# Tuning a nanobody against the Sin3a PAH domain

Our target is the PAH domain of human paired amphipathic helix protein Sin3a: QRLKVEDALSYLDQVKLQFGSQPQVYNDFLDIMKEFKSQSIDTPGVISRVSQLFKGHPDLIMGFNTFLPPG

We start from this nanobody, numbered sequentially along its chain: QVQLVETGGGLVQPGGSLRLSCTASGFLIKYNIMRWVRQAPGKGLEWLSGIMVEIDIITYADSVKGRFTISRDNAKNTLYLQMNSLQPDDTAVYFCAALVYSGGGGGGGGGAETYWGQGTQVTVSS

This is the structural model for those sequences.
């Protein structure tokens, strides 16, 4: 049985599970997302921050696209 | 001692409405993803809706979009599902669920566990 990450909330749960022993990583991701939603950082900035935070986890970096506007 | 308790189920006629409640204890729903899921007789679990207020996300499965509305009252630590235009196919046990970091989990590598309520029965009889 193959499940797609089609729900942005499922991606957040994926991050939480991946870093189950490191809840600070999940909390830092939420902070980045709040900054992005409040327009405190732009799209190139959020991509850079997420890529660094999830260094070594390319599937999570790629999955982050569900939060980005087109372009 | 994370606990989720659903209420508000019952018997309704087709076209009717119900509002389900899910009261959480042991964690704050404000800071966590909350979900509604149902299980119809003889079927598997079906995801319905989710909410994460911190990043302004609410989602719905296509099967309930436009008929069901998820909401919450953070002061009461309570999640809601308003269900309108109910049909016999909506008959199911409805659960709320959350993946929560368990602060008292000890030395385990994974500190997050999924918690489910006991469920509340919704029956739509024609």
């Amino acid at each position: 049985q193959r499940l797609k990450v089609e729900d942005a909330l499922s991606y957040l749960d994926q991050v939480k599970l991946q870093f189950g022993s490191q809840p600070q990583v999940y909390n830092d991701f939420l902070d980045i997302m709040k900054e992005f939603k409040s327009q405190s950082i732009d799209t190139p900035g959020v991509i850079s921050r997420v890529s660094q935070l999830f260094k070594g986890h390319p599937d999570l970096i790629m999955g982050f696209n569900t939060f980005l506007p087109p372009g | 001692q994370v606990q989720l308790v659903e209420t508000g189920g019952g018997l309704v006629q087709p076209g009717g409405s119900l509002r389900l409640s899910c009261t959480a204890s042991g964690f704050l729903i404000k800071y966590n993803i909350m979900r509604w899921v149902r299980q119809a007789p003889g079927k598997g679990l079906e995801w319905l809706s989710g909410i994460m207020v911190e990043i302004d996300i609410i989602t719905y499965a296509d099967s309930v979009k436009g008929r069901f509305t998820i909401s919450r009252d953070n002061a009461k630590n309570t999640l809601y599902l308003q269900m309108n235009s109910l049909q016999p196919d909506d008959t199911a046990v409805y659960f709320c669920a959350a993946l929560v970091y368990s602060g008292g989990g000890g030395g385990g590598g994974g500190g997050a566990e999924t918690y489910w309520g006991q469920g509340t029965q919704v029956t739509v009889s024609s």

Every structure here, and the effect of every mutation, comes from a model's predictions rather than from measurement.

## Trial 1: M52L

Let's begin in the nanobody's CDR2, where Met52 rests against the target's Leu30, and change it to leucine. The result is a slight predicted gain, so M52L enters the working design.

Leu52 only grazes target residues Leu9, Leu12, Tyr26 and Leu30, while the binder's Ile55 picks up contact with the target's Lys34. Perhaps a shorter, branched side chain lets the loop settle more comfortably on this hydrophobic patch.

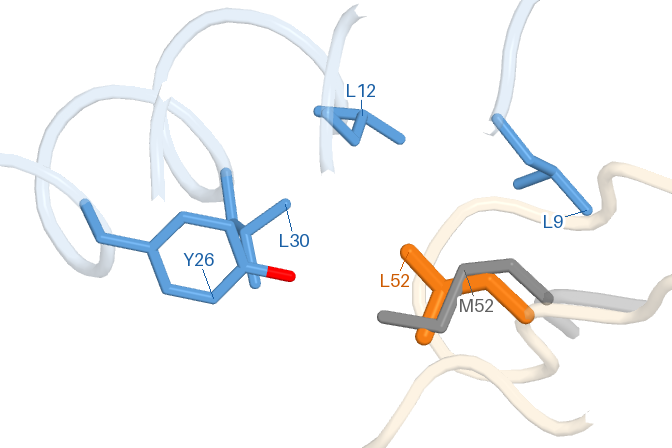
M52L, with the old side chain in gray, the new one in orange, and target residues Leu9, Leu12, Tyr26 and Leu30 in blue. Only one of the repeated predictions is pictured each time, with dashes for its possible hydrogen bonds; the text goes by what most predictions agree on, which may be fewer bonds.

## Trial 2: I33Y

Over in CDR1, Ile33 lies against the target's Leu9 and Leu12. We make it tyrosine. This is predicted to weaken binding greatly, and we keep isoleucine.

The model can no longer place the nanobody with confidence, so we have no new contacts to trust. A plausible reading is that a large ring cannot fit this close to the target helix.

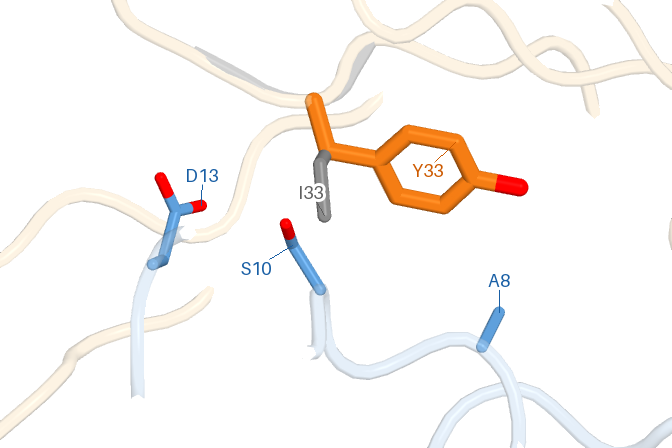
I33Y, with the old binder laid onto the new pose, near target residues Ala8, Ser10 and Asp13.

## Trial 3: N32H and V100D

Now we take two binder residues together. Asn32, which hydrogen-bonds to the target's Lys16, becomes histidine, and Val100 in CDR3, which brushes the same lysine, becomes aspartate. By the model, this variant is probably less likely to bind, and we leave it behind.

Neither new residue keeps a steady hold on the target. You might expect aspartate to pair with the lysine, but no salt bridge appears. Losing the asparagine's hydrogen bond may matter, though we cannot separate the two mutations.

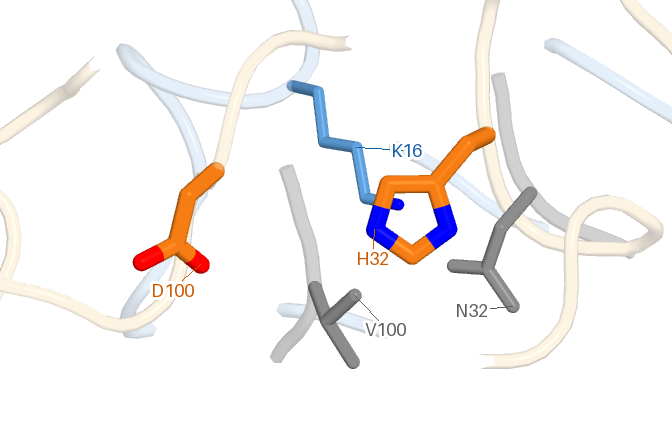
N32H and V100D beside the target's Lys16.

## Trial 4: G109L

Gly109 sits in the glycine-rich stretch of CDR3, just within reach of the target's Ser21. What happens with leucine here? The prediction hardly moves, and the working design stands.

Leu109 finds no lasting partner. Some contacts shift elsewhere, but a hydrophobic side chain presumably offers little without a surface to bury itself against.

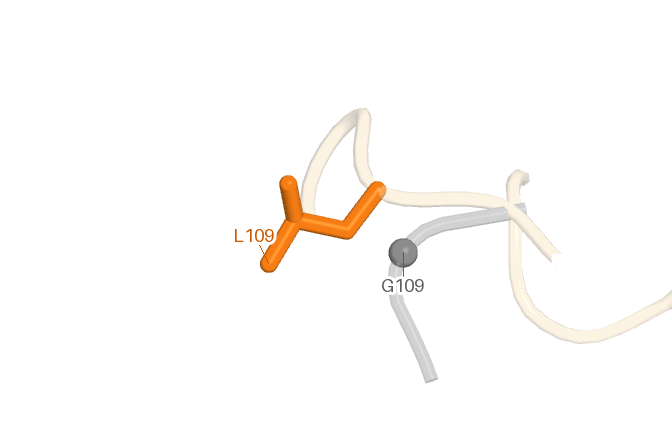
G109L, with no target residue close enough to be drawn.

## Trial 5: G109Y

We stay at the binder's Gly109, with its faint contact to the target's Ser21, and try tyrosine. The model points to a probable loss, so glycine remains.

Tyr109 also fails to engage the target steadily. Elsewhere, the binder's Arg35 loses a salt bridge to the target's Asp7, and the binder's Ile55 comes away from the target's Met33. Any cost may be indirect, since the local contacts don't explain it.

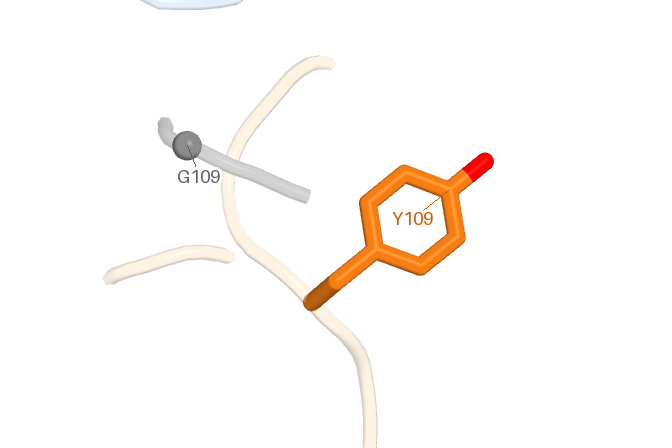
G109Y, with the old binder laid onto the new pose and no target residue near enough to show.

## Trial 6: G109H

Next, histidine replaces that same glycine beside the target's Ser21. Predicted binding is about the same, and we don't keep the mutation.

His109 has no stable contact either. Leucine, tyrosine and histidine all go unpartnered, which suggests that this position lies outside the useful interface.

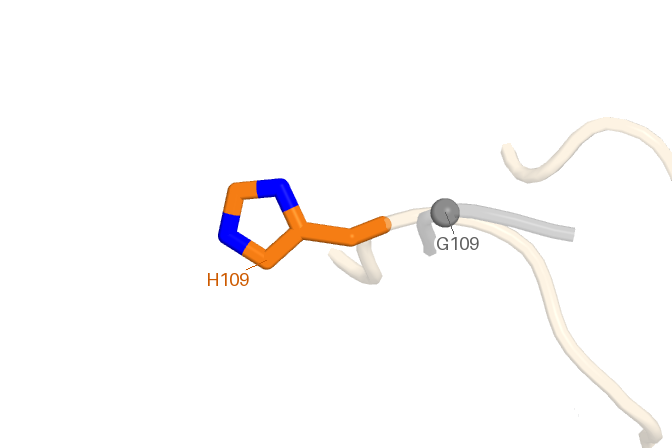
G109H, with no target residue within drawing range.

## Trial 7: G111H

A little further along CDR3, Gly111 lightly meets the target's Gly20, and we put histidine there. By the model, the nanobody is about as likely to bind as before, so the working design is unchanged.

His111 still only skims the target's Gly20. The binder's Ala112 gains a backbone hydrogen bond to that glycine, while the binder's Ile55 and Thr59 lose some packing. These shifts may simply cancel.

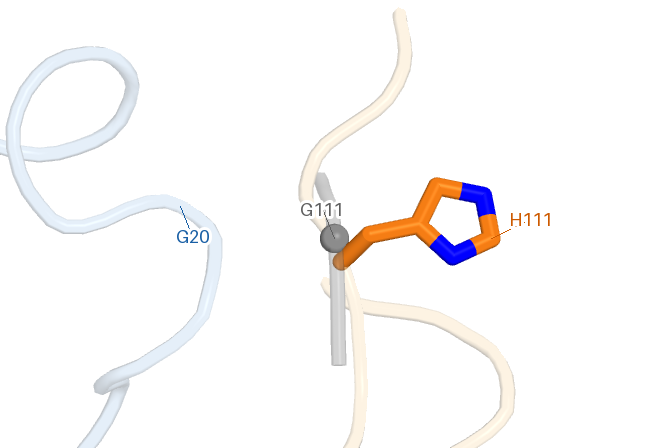
G111H next to the target's Gly20.

## Trial 8: N32Y and Y101W

Recall that the binder's Asn32 hydrogen-bonds to the target's Lys16. Tyr101, in CDR3, nestles among target residues Lys16, Gly20, Pro23 and Tyr26, and hydrogen-bonds to the target backbone at Lys16 and Phe19. We enlarge both, to tyrosine and tryptophan respectively. The predicted loss is large, and both mutations are dropped.

No reliable arrangement of the complex emerges. Crowding around the target's Lys16 is a reasonable guess, but either mutation, or the pair, could be responsible.

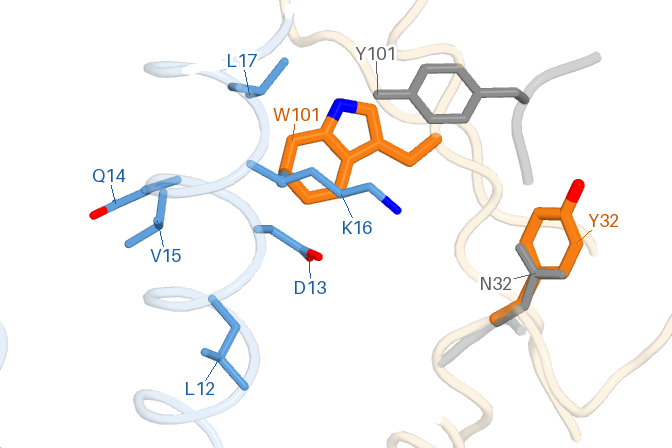
N32Y and Y101W, with the old binder laid onto the new pose, along target residues Leu12 through Leu17.

## Trial 9: Y101F

This time we remove only the hydroxyl of the binder's Tyr101, the group able to bond to the target backbone at Lys16 and Phe19. The predicted outcome is essentially neutral, and tyrosine stays.

Phe101 gives up those hydrogen bonds but still sits among target residues Lys16, Gly20, Pro23 and Tyr26. The hydroxyl looks dispensable, although new polar contacts from the binder's Arg35 and Trp47 to the target's Glu6 may compensate.

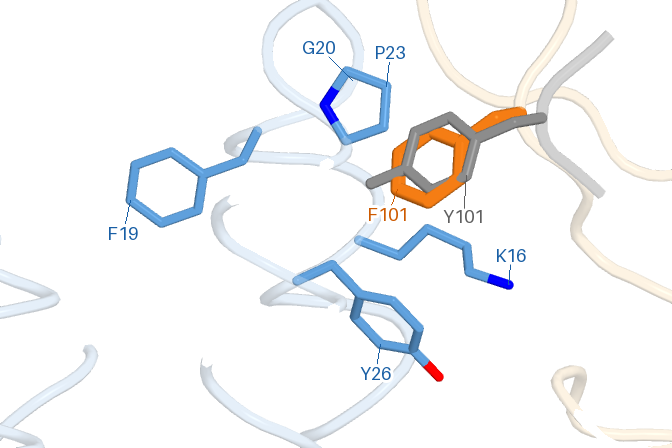
Y101F among target residues Lys16, Phe19, Gly20, Pro23 and Tyr26.

## Trial 10: I33T and E54Y

In CDR1, Ile33, which contacts the target's Leu9 and Leu12, becomes threonine. In CDR2, Glu54, which leans on the target's Lys34 and lies near its Asp31, becomes tyrosine. Together they are predicted to strengthen binding, and both join the working design.

Thr33 keeps contact with the target's Leu9 and adds a hydrogen bond to its Asp13. Tyr54 lies along the target's Leu30 and Lys34, hydrogen-bonds to its Asp31, and makes a backbone hydrogen bond with that lysine.

Both changes make chemical sense. Threonine offers a carboxylate a hydroxyl without adding bulk, and tyrosine replaces a repulsion between negative charges with a hydrogen bond. This trial alone can't divide the credit.

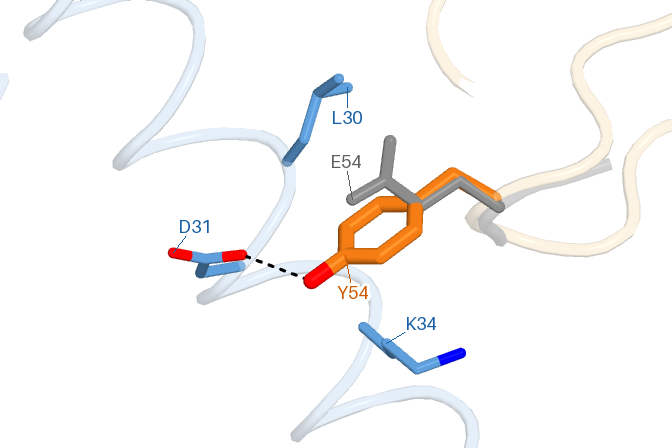
E54Y with target residues Leu30, Asp31 and Lys34.

## Trial 11: L99F

Back in CDR3, Leu99 covers target residues Asp13, Lys16 and Leu17, with a backbone hydrogen bond to the lysine. We substitute phenylalanine. By the model, the design is more likely to bind, and we carry L99F forward.

Phe99 has the same partners and the same hydrogen bond, while the binder's Tyr31 gains a backbone hydrogen bond with the target's Tyr26. The broad ring probably covers this stretch of helix more fully. Remember that even lysine has a long hydrocarbon stem for a ring to rest on.

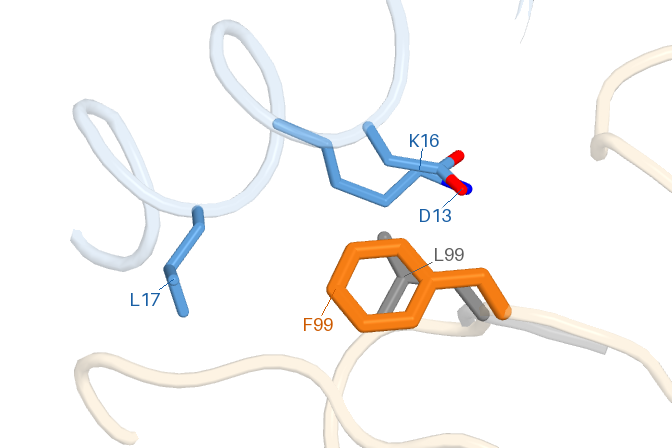
L99F against target residues Asp13, Lys16 and Leu17.

## Trial 12: T33I and Y101H

The binder's Thr33, hydrogen-bonded to the target's Asp13, returns to isoleucine. Its Tyr101, seated against target residues Lys16, Gly20, Pro23 and Tyr26, becomes histidine. The model makes this variant far less likely to bind, and we keep neither mutation.

Ile33 touches the target's Leu9 and Leu12 again, but the bond to Asp13 is gone. His101 retains the tyrosine's neighbors and hydrogen-bonds to the target backbone at Lys16. Suspicion therefore falls on position 33, though a paired change can't establish that.

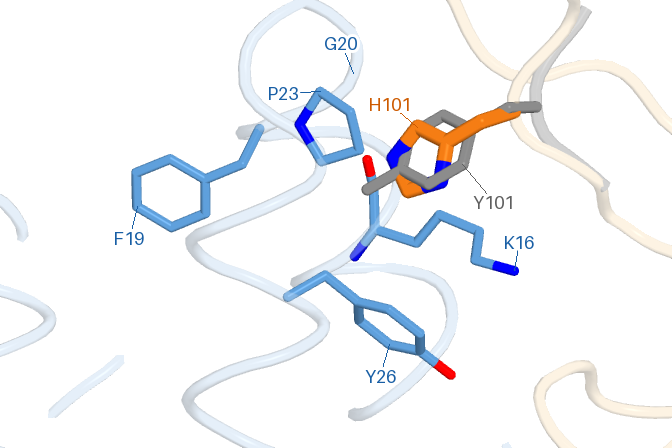
Y101H surrounded by target residues Lys16, Phe19, Gly20, Pro23 and Tyr26.

## Trial 13: I55W

Ile55 in CDR2 fits against the target's Leu12, Met33 and Lys34. Suppose we make it tryptophan. Predicted binding stays roughly level, so we retain isoleucine.

Trp55 reaches target residues Leu12, Phe29, Leu30, Met33 and Lys37, and hydrogen-bonds to the backbone of Leu30. There seems to be room for the ring, but isoleucine may already supply what this patch needs. Notice that wider contact need not bring a predicted gain.

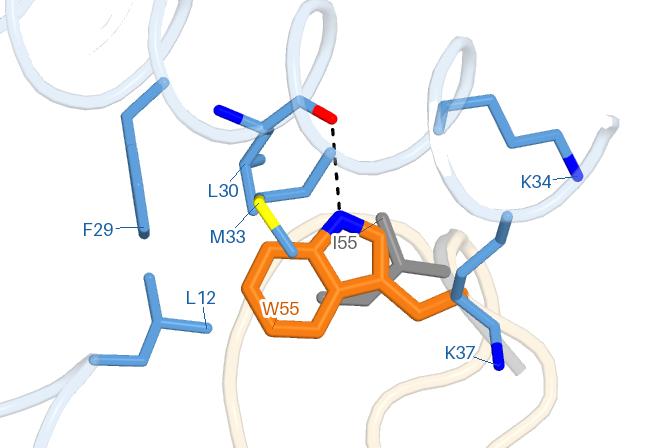
I55W with target residues Leu12, Phe29, Leu30, Met33, Lys34 and Lys37.

## Trial 14: Y101N

We return to the binder's Tyr101, among target residues Lys16, Gly20, Pro23 and Tyr26, and swap it for asparagine. The model sees little difference, and the working design keeps tyrosine.

Asn101 lets go of the target's Pro23 and Tyr26, stays against its Lys16 and Gly20, and bonds to the Gly20 backbone. The binder's Gly110 also gains a backbone hydrogen bond with the target's Ser21. Polar contacts with this loop may make up for the missing ring.

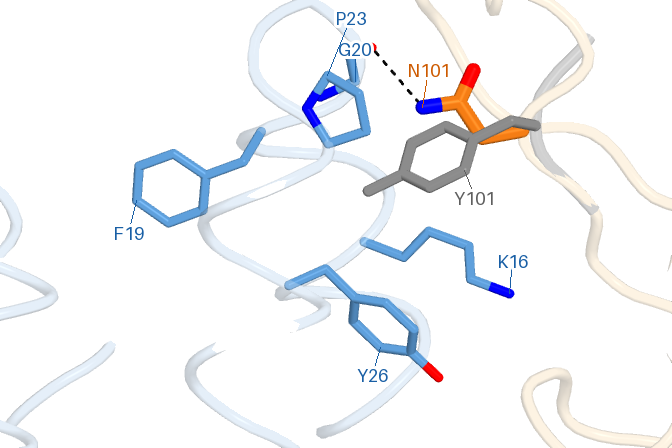
Y101N near target residues Lys16, Phe19, Gly20, Pro23 and Tyr26.

## Trial 15: I55L

Here the binder's Ile55, touching the target's Leu12, Met33 and Lys34, becomes its isomer, leucine. There is no clear predicted gain or loss, and isoleucine stays.

Leu55 holds the same partners and adds a backbone hydrogen bond with the target's Lys37. Taken with tryptophan, this suggests a patch that accepts hydrophobic side chains of quite different shapes.

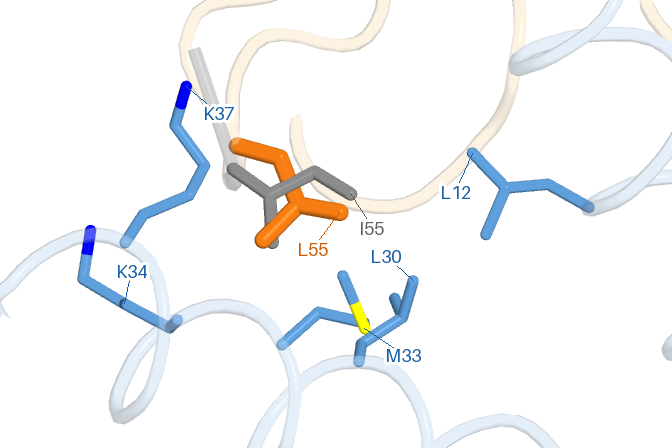
I55L beside target residues Leu12, Leu30, Met33, Lys34 and Lys37.

## Trial 16: I57Y and G109D

Ile57 in CDR2, resting on the target's Leu9, becomes tyrosine. Gly109 in CDR3, now without a steady partner, becomes aspartate. The pair leaves predicted binding about where it was, and we adopt neither.

Tyr57 spreads across target residues Ala8, Leu9 and Phe67, while Asp109 just brushes the target's Gly20. Meanwhile the binder's Thr33, Tyr54 and Ile55 each give up some contact, so what is added in one place may be lost in another.

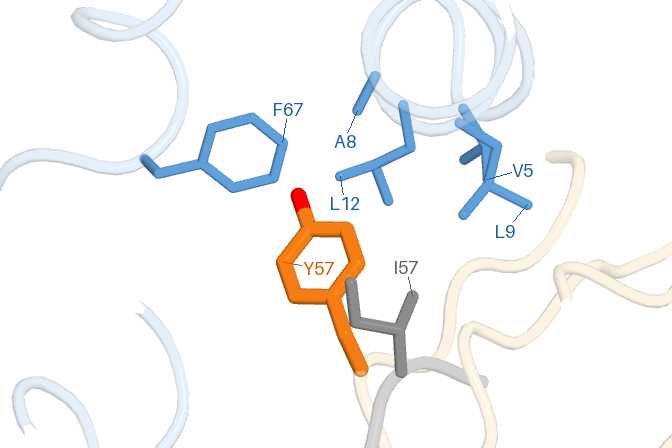
I57Y with target residues Val5, Ala8, Leu9, Leu12 and Phe67.

## Trial 17: I55L and F99L

Now leucine goes into two binder positions: Ile55, against the target's Leu12, Met33 and Lys34, and Phe99, against the target's Asp13, Lys16 and Leu17. This is predicted to weaken binding slightly, so the working design holds.

Both leucines keep those partners, and Leu55 again bonds through its backbone to the target's Lys37. However, the binder's Tyr31 loses its hydrogen bond with the target's Tyr26. Since I55L alone is neutral, F99L is the likely cause, in agreement with trial 11.

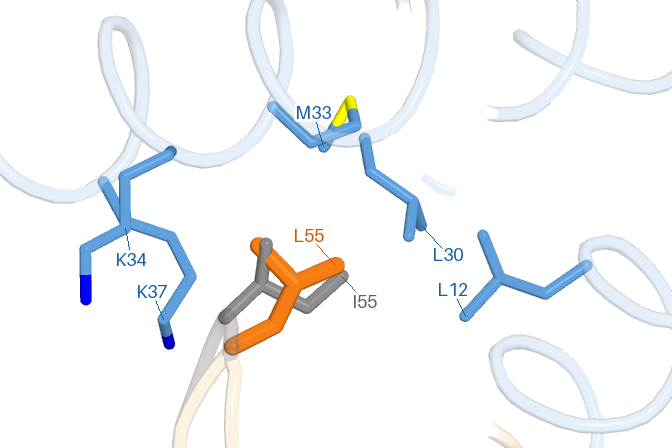
I55L among target residues Leu12, Leu30, Met33, Lys34 and Lys37.

## Trial 18: Y101H

We change the binder's Tyr101 to histidine on its own, at its seat among target residues Lys16, Gly20, Pro23 and Tyr26. The prediction is much the same, and we stay with tyrosine.

His101 keeps contact with the target's Lys16 and Pro23, which apparently suffices. Now think back to trial 12. With histidine tolerated by itself, that large predicted loss most likely comes from T33I, although the two mutations could interact.

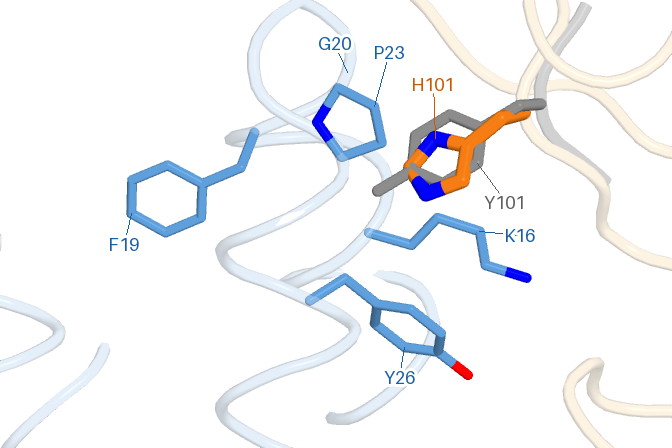
Y101H with target residues Lys16, Phe19, Gly20, Pro23 and Tyr26.

## What this target wants from a binder

Our best design carries I33T, M52L, E54Y and L99F: QVQLVETGGGLVQPGGSLRLSCTASGFLIKYNTMRWVRQAPGKGLEWLSGILVYIDIITYADSVKGRFTISRDNAKNTLYLQMNSLQPDDTAVYFCAAFVYSGGGGGGGGGAETYWGQGTQVTVSS

By the model, it is far more likely to bind than the starting nanobody, and its interface is predicted with moderate confidence.

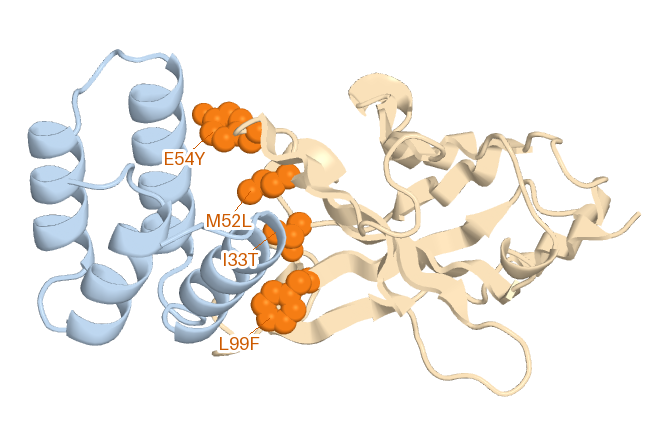
The whole final complex, with the target in pale blue, the binder in pale orange, and side chains that differ from the start as orange spheres.

So what do the predictions favor? Along the target helix bearing Asp13, Lys16 and Leu17, they favor a small hydrogen-bonding threonine at binder position 33 and a phenylalanine ring at 99. The binder's Asn32 bonds to that lysine, while its Arg35, never varied here, forms salt bridges with the target's Glu6 and Asp13.

Toward the target's Leu30, Asp31 and Lys34, the favored design has a neutral tyrosine in place of an acid at binder position 54, though that mutation is never tested alone. Binder positions 52, 55 and 57 cover the target's Leu9, Leu12 and Met33 with hydrophobic side chains. Leucine is slightly preferred to methionine at 52, and larger rings at 55 or 57 show no predicted advantage.

Binder position 101 is in the interface but tolerant, accepting phenylalanine, histidine or asparagine, while the side chains tried at 109 and 111 bring no predicted gain. The predictions argue against tyrosine or a return to isoleucine at 33. They also suggest caution with rings at 32 and tryptophan at 101, which we see only in paired mutations.